Substitutions in an antibody Fv against a BRCT domain-containing protein

The target is a BRCT domain-containing protein: MIVGVQGTSSFDDYKVFLRAMGVALSGMPENDEYFYIYSAGPAKVNAMVMEFVNVSEKGMKSRGKKIKMYKVAPSWIAENFSEINYFAFLSKPSESNSKLVSEAQLNNVEVGIFKY

The starting Fv, with its heavy chain (HC) and light chain (LC) each numbered sequentially: VH: QVQLVQSGAEVKKPGASVKVSCKASGYTFTDYLIHWVRQAPGQGLEWMGYIRPSRGITKYNEKFKGKATMTSDTSASTAYMELSSLRSDDTAVYYCARLASKPEQKESYWGQGTTVTVSS VL: DIVMTQSPSTLSASVGDRVTITCKASQSVDYYLAWYQQKPGKAPKLLISDATSLQSGVPSRFSGSGSGTEFTLTISSLQPDDFATYFCQQSWSFPYTFGQGTKLEIK

Here is the predicted structure of the unmutated complex.
Amino acid sequence: MIVGVQGTSSFDDYKVFLRAMGVALSGMPENDEYFYIYSAGPAKVNAMVMEFVNVSEKGMKSRGKKIKMYKVAPSWIAENFSEINYFAFLSKPSESNSKLVSEAQLNNVEVGIFKY
Amino acid sequence: QVQLVQSGAEVKKPGASVKVSCKASGYTFTDYLIHWVRQAPGQGLEWMGYIRPSRGITKYNEKFKGKATMTSDTSASTAYMELSSLRSDDTAVYYCARLASKPEQKESYWGQGTTVTVSS
Amino acid sequence: DIVMTQSPSTLSASVGDRVTITCKASQSVDYYLAWYQQKPGKAPKLLISDATSLQSGVPSRFSGSGSGTEFTLTISSLQPDDFATYFCQQSWSFPYTFGQGTKLEIK
């Protein structure tokens, strides 16, 4: 399973981030062997993804599965929608959605919008 | 030994179309995007869009939607760009390129350029 | 669209000079910035990727620095072969955009 993640510079709620990861994991087919997260930042969101991967790696490995993070630009997300199974966008309630949200929807990618 | 070889210069009248080719060699054609970049005489570079040859997926700079059509032939390892309804301000050099993509590839490869001249 | 603004537009310098070209982005592009050299009638040549990474075969007198919105290309000791036009390019988000170019003229 390939997950894309992007947040805004003001997003800083790790509990909401974990909720987004929980939704992504709930969509993972049982026969998938990997859970790869392509994070388009910003730095705080990248750090949350790295922490989640580090904490989750042992539990995933015990089930014969791999979890890994890749740090990417938003342009990588935009050019690879055909490979992405789920895209999570993280922002405060007053912030506009990124252009990637509407682009993901137009490319029939499952989208989660998480505002706190 | 990656090479991108483009078709030769074209002289066209306004209202005509032109199709520029870009033949790739020295790598697996379907593994990389082919980008198109234009440069008008004495001017800077403009990104026009890309094609992903493996599935024919395209992305256009909004400025060139309706003007440019990007296609590929994977059996010939060749990308194409067609420009329609040519005008004098379409006169430029058109490059195909394989651009560096983070995080794994730091190299770029450019075709030699194709000069398209539109004159009445 | 992310606007890339170079300065200066034209630069005249002598062989042996230290030369600096600046590129400013209208919003952060992190480290997703490339520097190109272009000579008349030739395709652009990649000098630096990821703001600071010197390409194989490019002389060590070329260096790049910066991140976010402000970037610098430096030539530590200008050589006759370095007269050309230089472009920065961001690959952070589509559309990819180039700076307007800096023409480096050697006195």

All structures and binding outcomes here are computational predictions, and none has been measured.

1. What does HC R55Y do to the starting design, our first parent sequence? Result: predicted affinity falls sharply, and the parent stays. HC Arg55, in CDR-H2, only grazes target Ser82. With a rigid aromatic ring in its place, the antibody cannot be placed reliably on the target. So light a contact does not explain so large a loss.

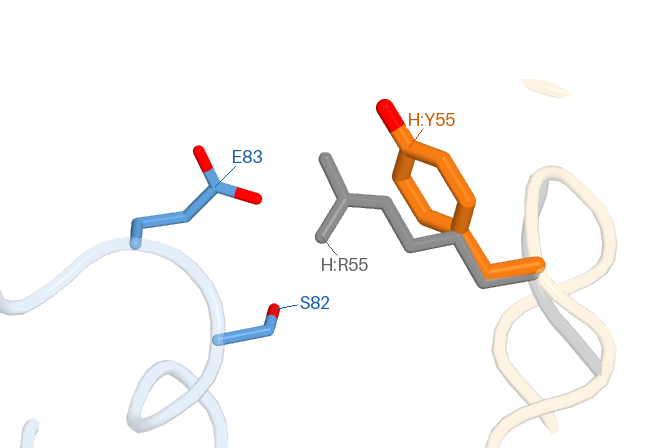
HC R55Y laid onto the parent's pose near target Ser82 and Glu83, with the old side chain gray, the new one orange and target residues blue. Only one of the repeated predictions is pictured each time, with dashes for its possible hydrogen bonds; some don't hold up in repeat predictions, and the text doesn't count them.

2. How does HC Y50R + HC S101H + LC S91V fare? Result: the modelled interface deteriorates badly, and the variant is dropped. In the parent, HC Tyr50 rests against target Glu79, HC Ser101 brushes the same residue, and the LC Ser91 backbone hydrogen-bonds to target Ser75. The variant alters all these contacts with the target helix and has no dependable binding geometry, so no single substitution can be blamed.

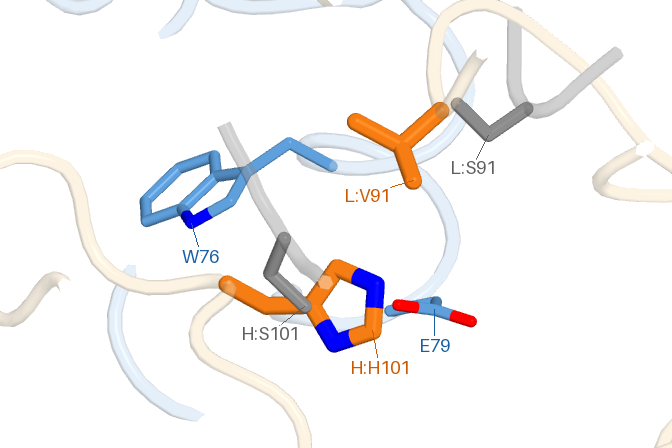
LC S91V and HC S101H, with target Trp76 and Glu79.

3. What happens with LC W92Y in CDR-L3? Result: predicted affinity rises, and this becomes the parent sequence. Tyrosine keeps the tryptophan's packing against target Pro74 and its backbone hydrogen bonds with target Ser75, while giving up contact with target Ala73. The smaller ring may fit more comfortably where the target loop enters the helix, though the contacts alone do not account for the gain.

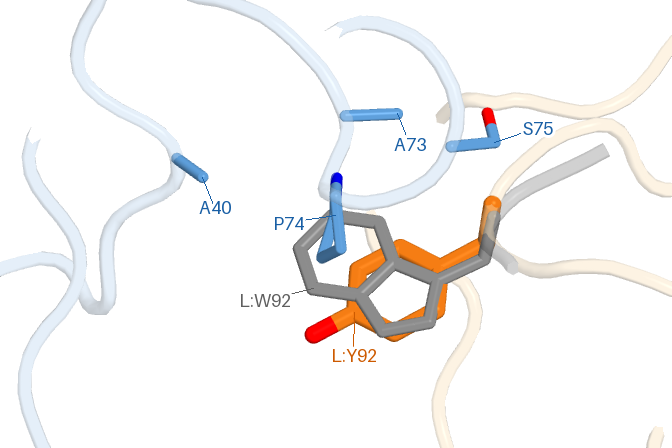
LC W92Y beside target Ala40, Ala73, Pro74 and Ser75.

4. What is the effect of LC Y31K + LC Y32F + LC F94Y? Result: the variant is predicted to bind far more weakly and is set aside. It has no trustworthy pose, so the parent supplies the clues. There, LC Tyr31 lies against target Lys71, LC Tyr32 packs against target Val72 and Ala73 and hydrogen-bonds to their backbone, and LC Phe94 covers target Ser75, Ala78 and Glu79. The new lysine could repel Lys71, and phenylalanine lacks tyrosine's hydroxyl, but neither effect is isolated.

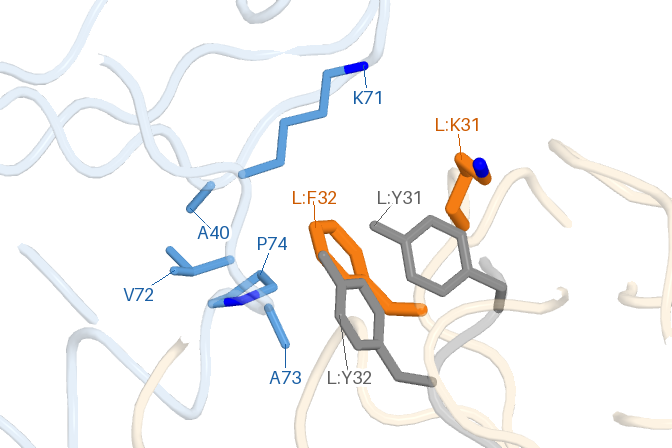
LC Y32F and LC Y31K near target Lys71, Val72 and Ala73.

5. How does CDR-H3 respond to HC S101I? Result: predicted affinity decreases, so serine stays. In the current parent, the HC Ser101 backbone hydrogen-bonds to target Trp76. Isoleucine loses that bond and leans on target Glu79 instead. A branched hydrocarbon offers nothing to a carboxylate, which may make this a poor trade.

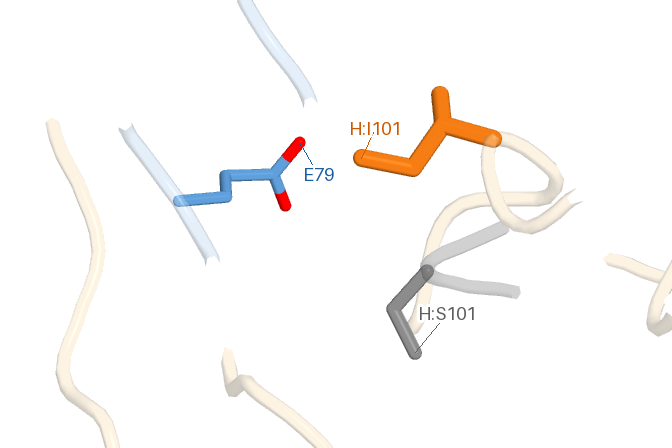
HC S101I by target Glu79, with the parent laid onto the variant's pose.

6. What about LC Y32E in CDR-L1? Result: the modelled interface deteriorates severely, and the parent is retained. Glutamate has neither a ring to lay against target Val72 and Ala73 nor a hydroxyl to donate a hydrogen bond to their backbone. Losing those features probably explains why no convincing complex emerges.

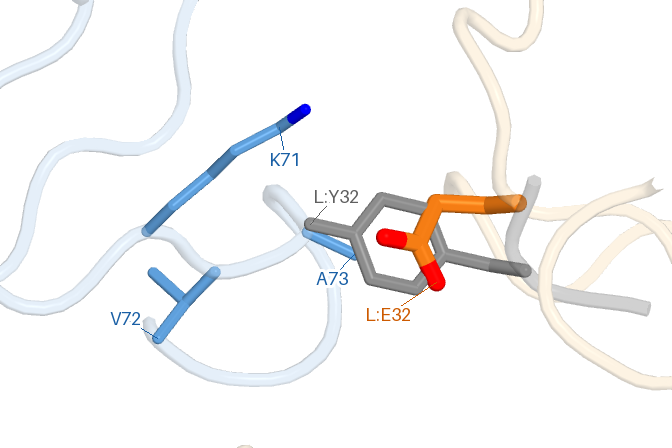
LC Y32E with target Lys71, Val72 and Ala73.

7. What does HC R55T do? Result: predicted affinity is essentially unchanged, and the parent sequence stands. HC Arg55 packs against target Ser82 in this parent, whereas the short threonine makes no consistent contact. That contact therefore looks dispensable, suggesting that tyrosine's problem in variant 1 is its ring more than the loss of arginine.

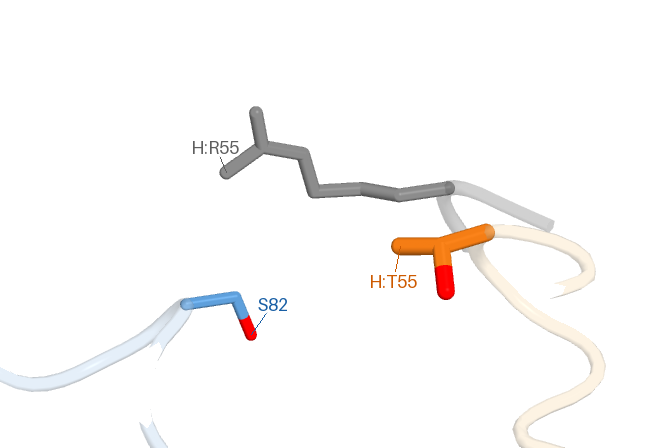
HC R55T next to target Ser82.

8. Where does HC P103F + LC Y31A + LC Y32V lead? Result: predicted affinity falls steeply, and none of these substitutions is kept. HC Pro103 sits against target Trp76 in the parent and may help shape CDR-H3, while the LC tyrosines cover target Lys71 through Ala73. The variant has no reliable pose. Removing LC Tyr32 might be enough to cause that, so the proline's importance remains open.

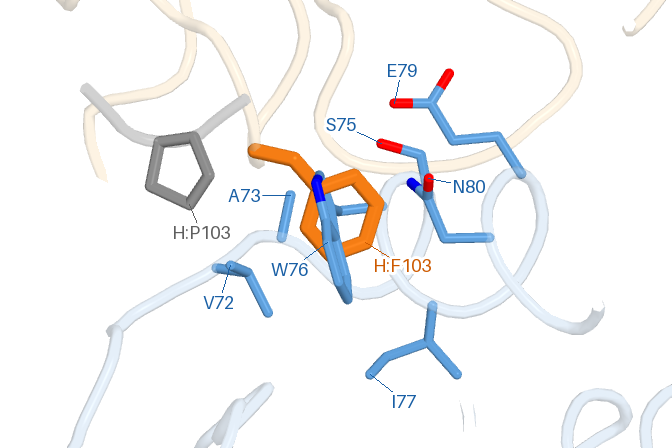
HC P103F laid onto the parent's pose, with target residues including Ser75, Trp76 and Glu79.

9. How does HC S101Y + LC Y31W + LC S91F compare? Result: the variant is predicted to bind about as tightly as the parent, which stays. LC Phe91 preserves the hydrogen bond to target Ser75, plausibly because it comes from the backbone. HC Tyr101 only skims target Trp76, and LC Trp31 has no lasting contact. The salt bridge from LC Asp30 to target Lys71 disappears, as does the bond from LC Tyr32 to target Ala73. The contacts do not show what offsets these losses.

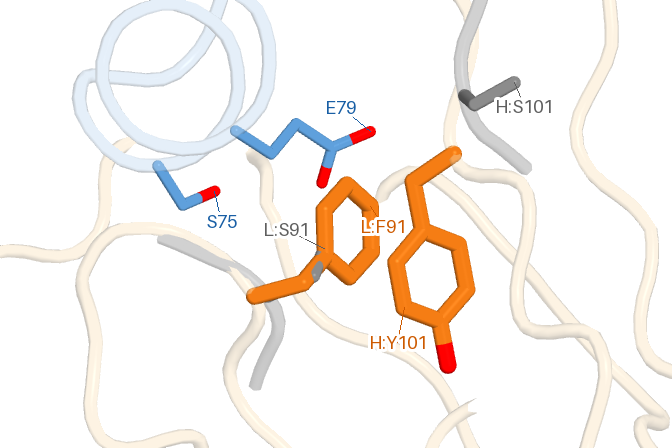
LC S91F and HC S101Y, with target Ser75 and Glu79.

10. What follows from LC Y92A? Result: the substitution is expected to hurt binding greatly, so tyrosine remains. Alanine could in principle make the same backbone hydrogen bonds with target Ser75, yet the model finds no well-defined complex. The ring against target Pro74, present with both tryptophan and tyrosine, probably helps hold that backbone in position.

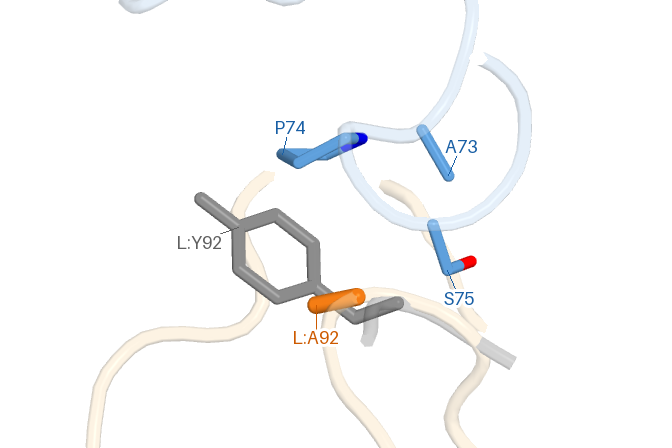
LC Y92A beside target Ala73, Pro74 and Ser75.

11. What comes of LC D30N + LC Y32T + LC F94Y? Result: a large decrease in predicted affinity leaves the parent in place. Asparagine removes the charge that pairs with target Lys71, threonine removes the ring against target Val72 and Ala73, and tyrosine adds a hydroxyl to the ring by target Ala78 and Glu79. No credible pose shows which matters most. As in variant 4, LC F94Y accompanies the loss of LC Tyr32 and cannot be judged separately.

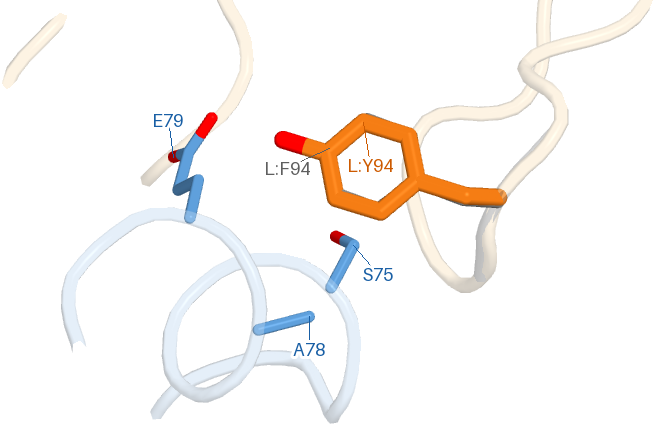
LC F94Y laid onto the parent's pose near target Ser75, Ala78 and Glu79.

12. How does LC Y32L fare? Result: the variant is predicted to bind much more weakly and is discarded. Leucine is hydrophobic and uncharged, but like glutamate it leaves the antibody's placement uncertain. Hydrophobic bulk alone seems insufficient at target Val72 and Ala73, which may need tyrosine's flat ring, its hydroxyl or both.

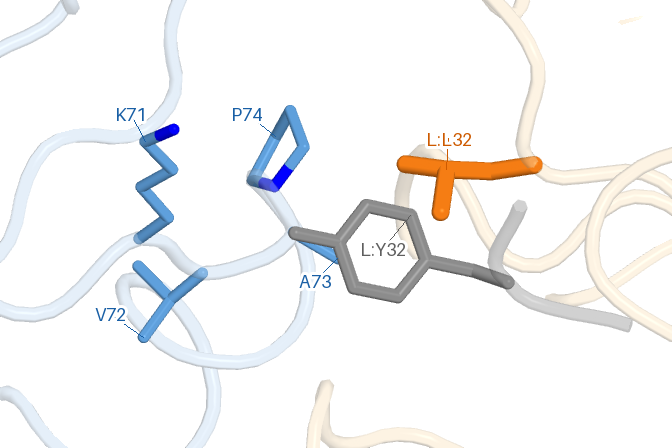
LC Y32L with target Lys71, Val72, Ala73 and Pro74.

13. What does HC K102H do in CDR-H3? Result: the modelled interface improves greatly, making this the new parent sequence. HC Lys102 hardly reaches target Trp76, whereas histidine packs against target Tyr38 and Tyr70 and hydrogen-bonds to Tyr38. A compact polar ring plausibly suits these aromatic neighbours better than a flexible charged chain. Elsewhere, HC Glu104 gains a salt bridge with target Lys68, and LC Tyr96 settles against target Ser75.

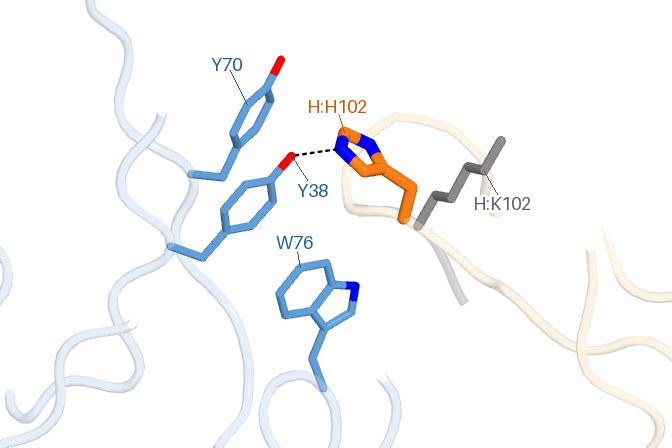
HC K102H among target Tyr38, Tyr70 and Trp76.

14. What is the effect of HC S101R? Result: predicted affinity falls, and the parent is unchanged. Arginine trades serine's backbone hydrogen bond to target Trp76 for packing against Trp76 and a salt bridge with target Glu79. HC Glu104 gains a hydrogen bond to Trp76, and HC His102 bonds to the backbone of target Lys71. However, His102 lets go of target Tyr38 and Tyr70, which may outweigh the gains in this setting.

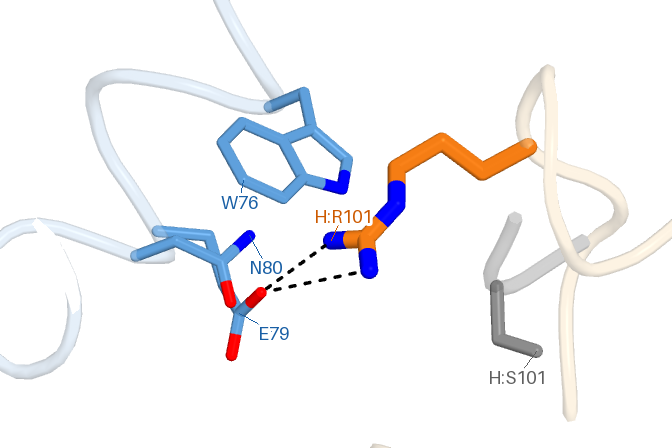
HC S101R near target Trp76, Glu79 and Asn80, with the parent laid onto the variant's pose.

15. What happens with HC R55K + HC S101R + LC F94H? Result: predicted affinity increases, and all three substitutions are kept. HC Lys55 maintains the packing against target Ser82. HC Arg101 again pairs with target Glu79, HC Glu104 bonds to target Trp76, and HC His102 again leaves the target tyrosines. LC His94 loses phenylalanine's contact with target Ala78 but still touches Ser75 and Glu79, adding a hydrogen bond to Glu79. Since HC S101R alone is unfavourable, the gain appears to need one or both companions. The histidine's new bond is a plausible contributor, but no variant isolates it.

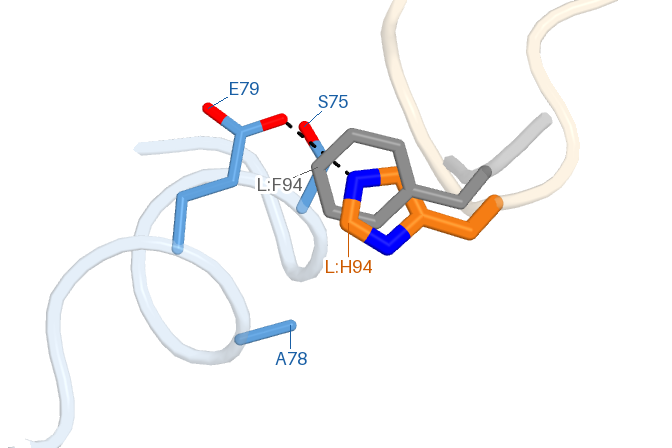
LC F94H with target Ser75, Ala78 and Glu79.

Variant 15 is the best design overall and is predicted to bind far more tightly than the start. It carries HC R55K + HC S101R + HC K102H + LC W92Y + LC F94H.

Its sequence is: VH: QVQLVQSGAEVKKPGASVKVSCKASGYTFTDYLIHWVRQAPGQGLEWMGYIRPSKGITKYNEKFKGKATMTSDTSASTAYMELSSLRSDDTAVYYCARLARHPEQKESYWGQGTTVTVSS VL: DIVMTQSPSTLSASVGDRVTITCKASQSVDYYLAWYQQKPGKAPKLLISDATSLQSGVPSRFSGSGSGTEFTLTISSLQPDDFATYFCQQSYSHPYTFGQGTKLEIK

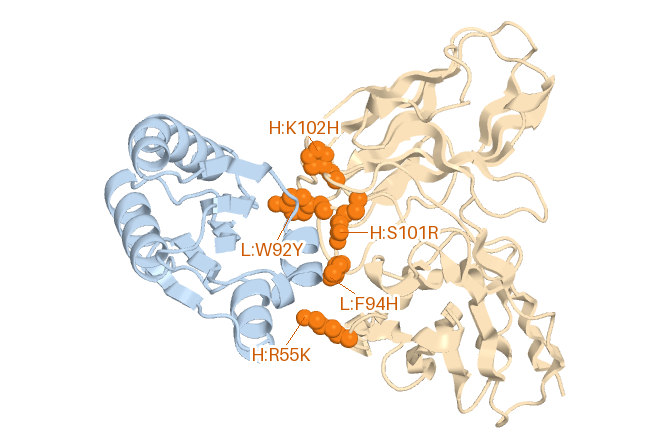
The whole final complex, with the target pale blue, the binder pale orange and side chains that differ from the start as orange spheres.

The predictions favor a binder that holds both the target's Lys71 to Ala73 stretch and the helix that follows. On the light chain, that means tyrosine at position 32 and an aromatic ring at 92, preferably tyrosine, against target Pro74. The backbones of LC 91 and 92 bond to target Ser75. LC Asp30 and Tyr31 engage target Lys71, though these contacts appear more negotiable.

On the helix, target Glu79 is the hub. HC Leu33, Tyr50 and Arg52 surround it, and the best model adds a positive charge from HC Arg101 and hydrogen bonds from LC His94 and Tyr96. HC Lys59 pairs with target Glu103. Histidine is favored over lysine at HC 102, although its contacts with the target tyrosines do not persist in the final model.

The predictions argue against replacing LC Tyr32, shrinking LC 92 to alanine, or placing tyrosine at HC 55 or isoleucine at HC 101. Among these variants, they favor HC Arg101 only in the company of HC Lys55 and LC His94.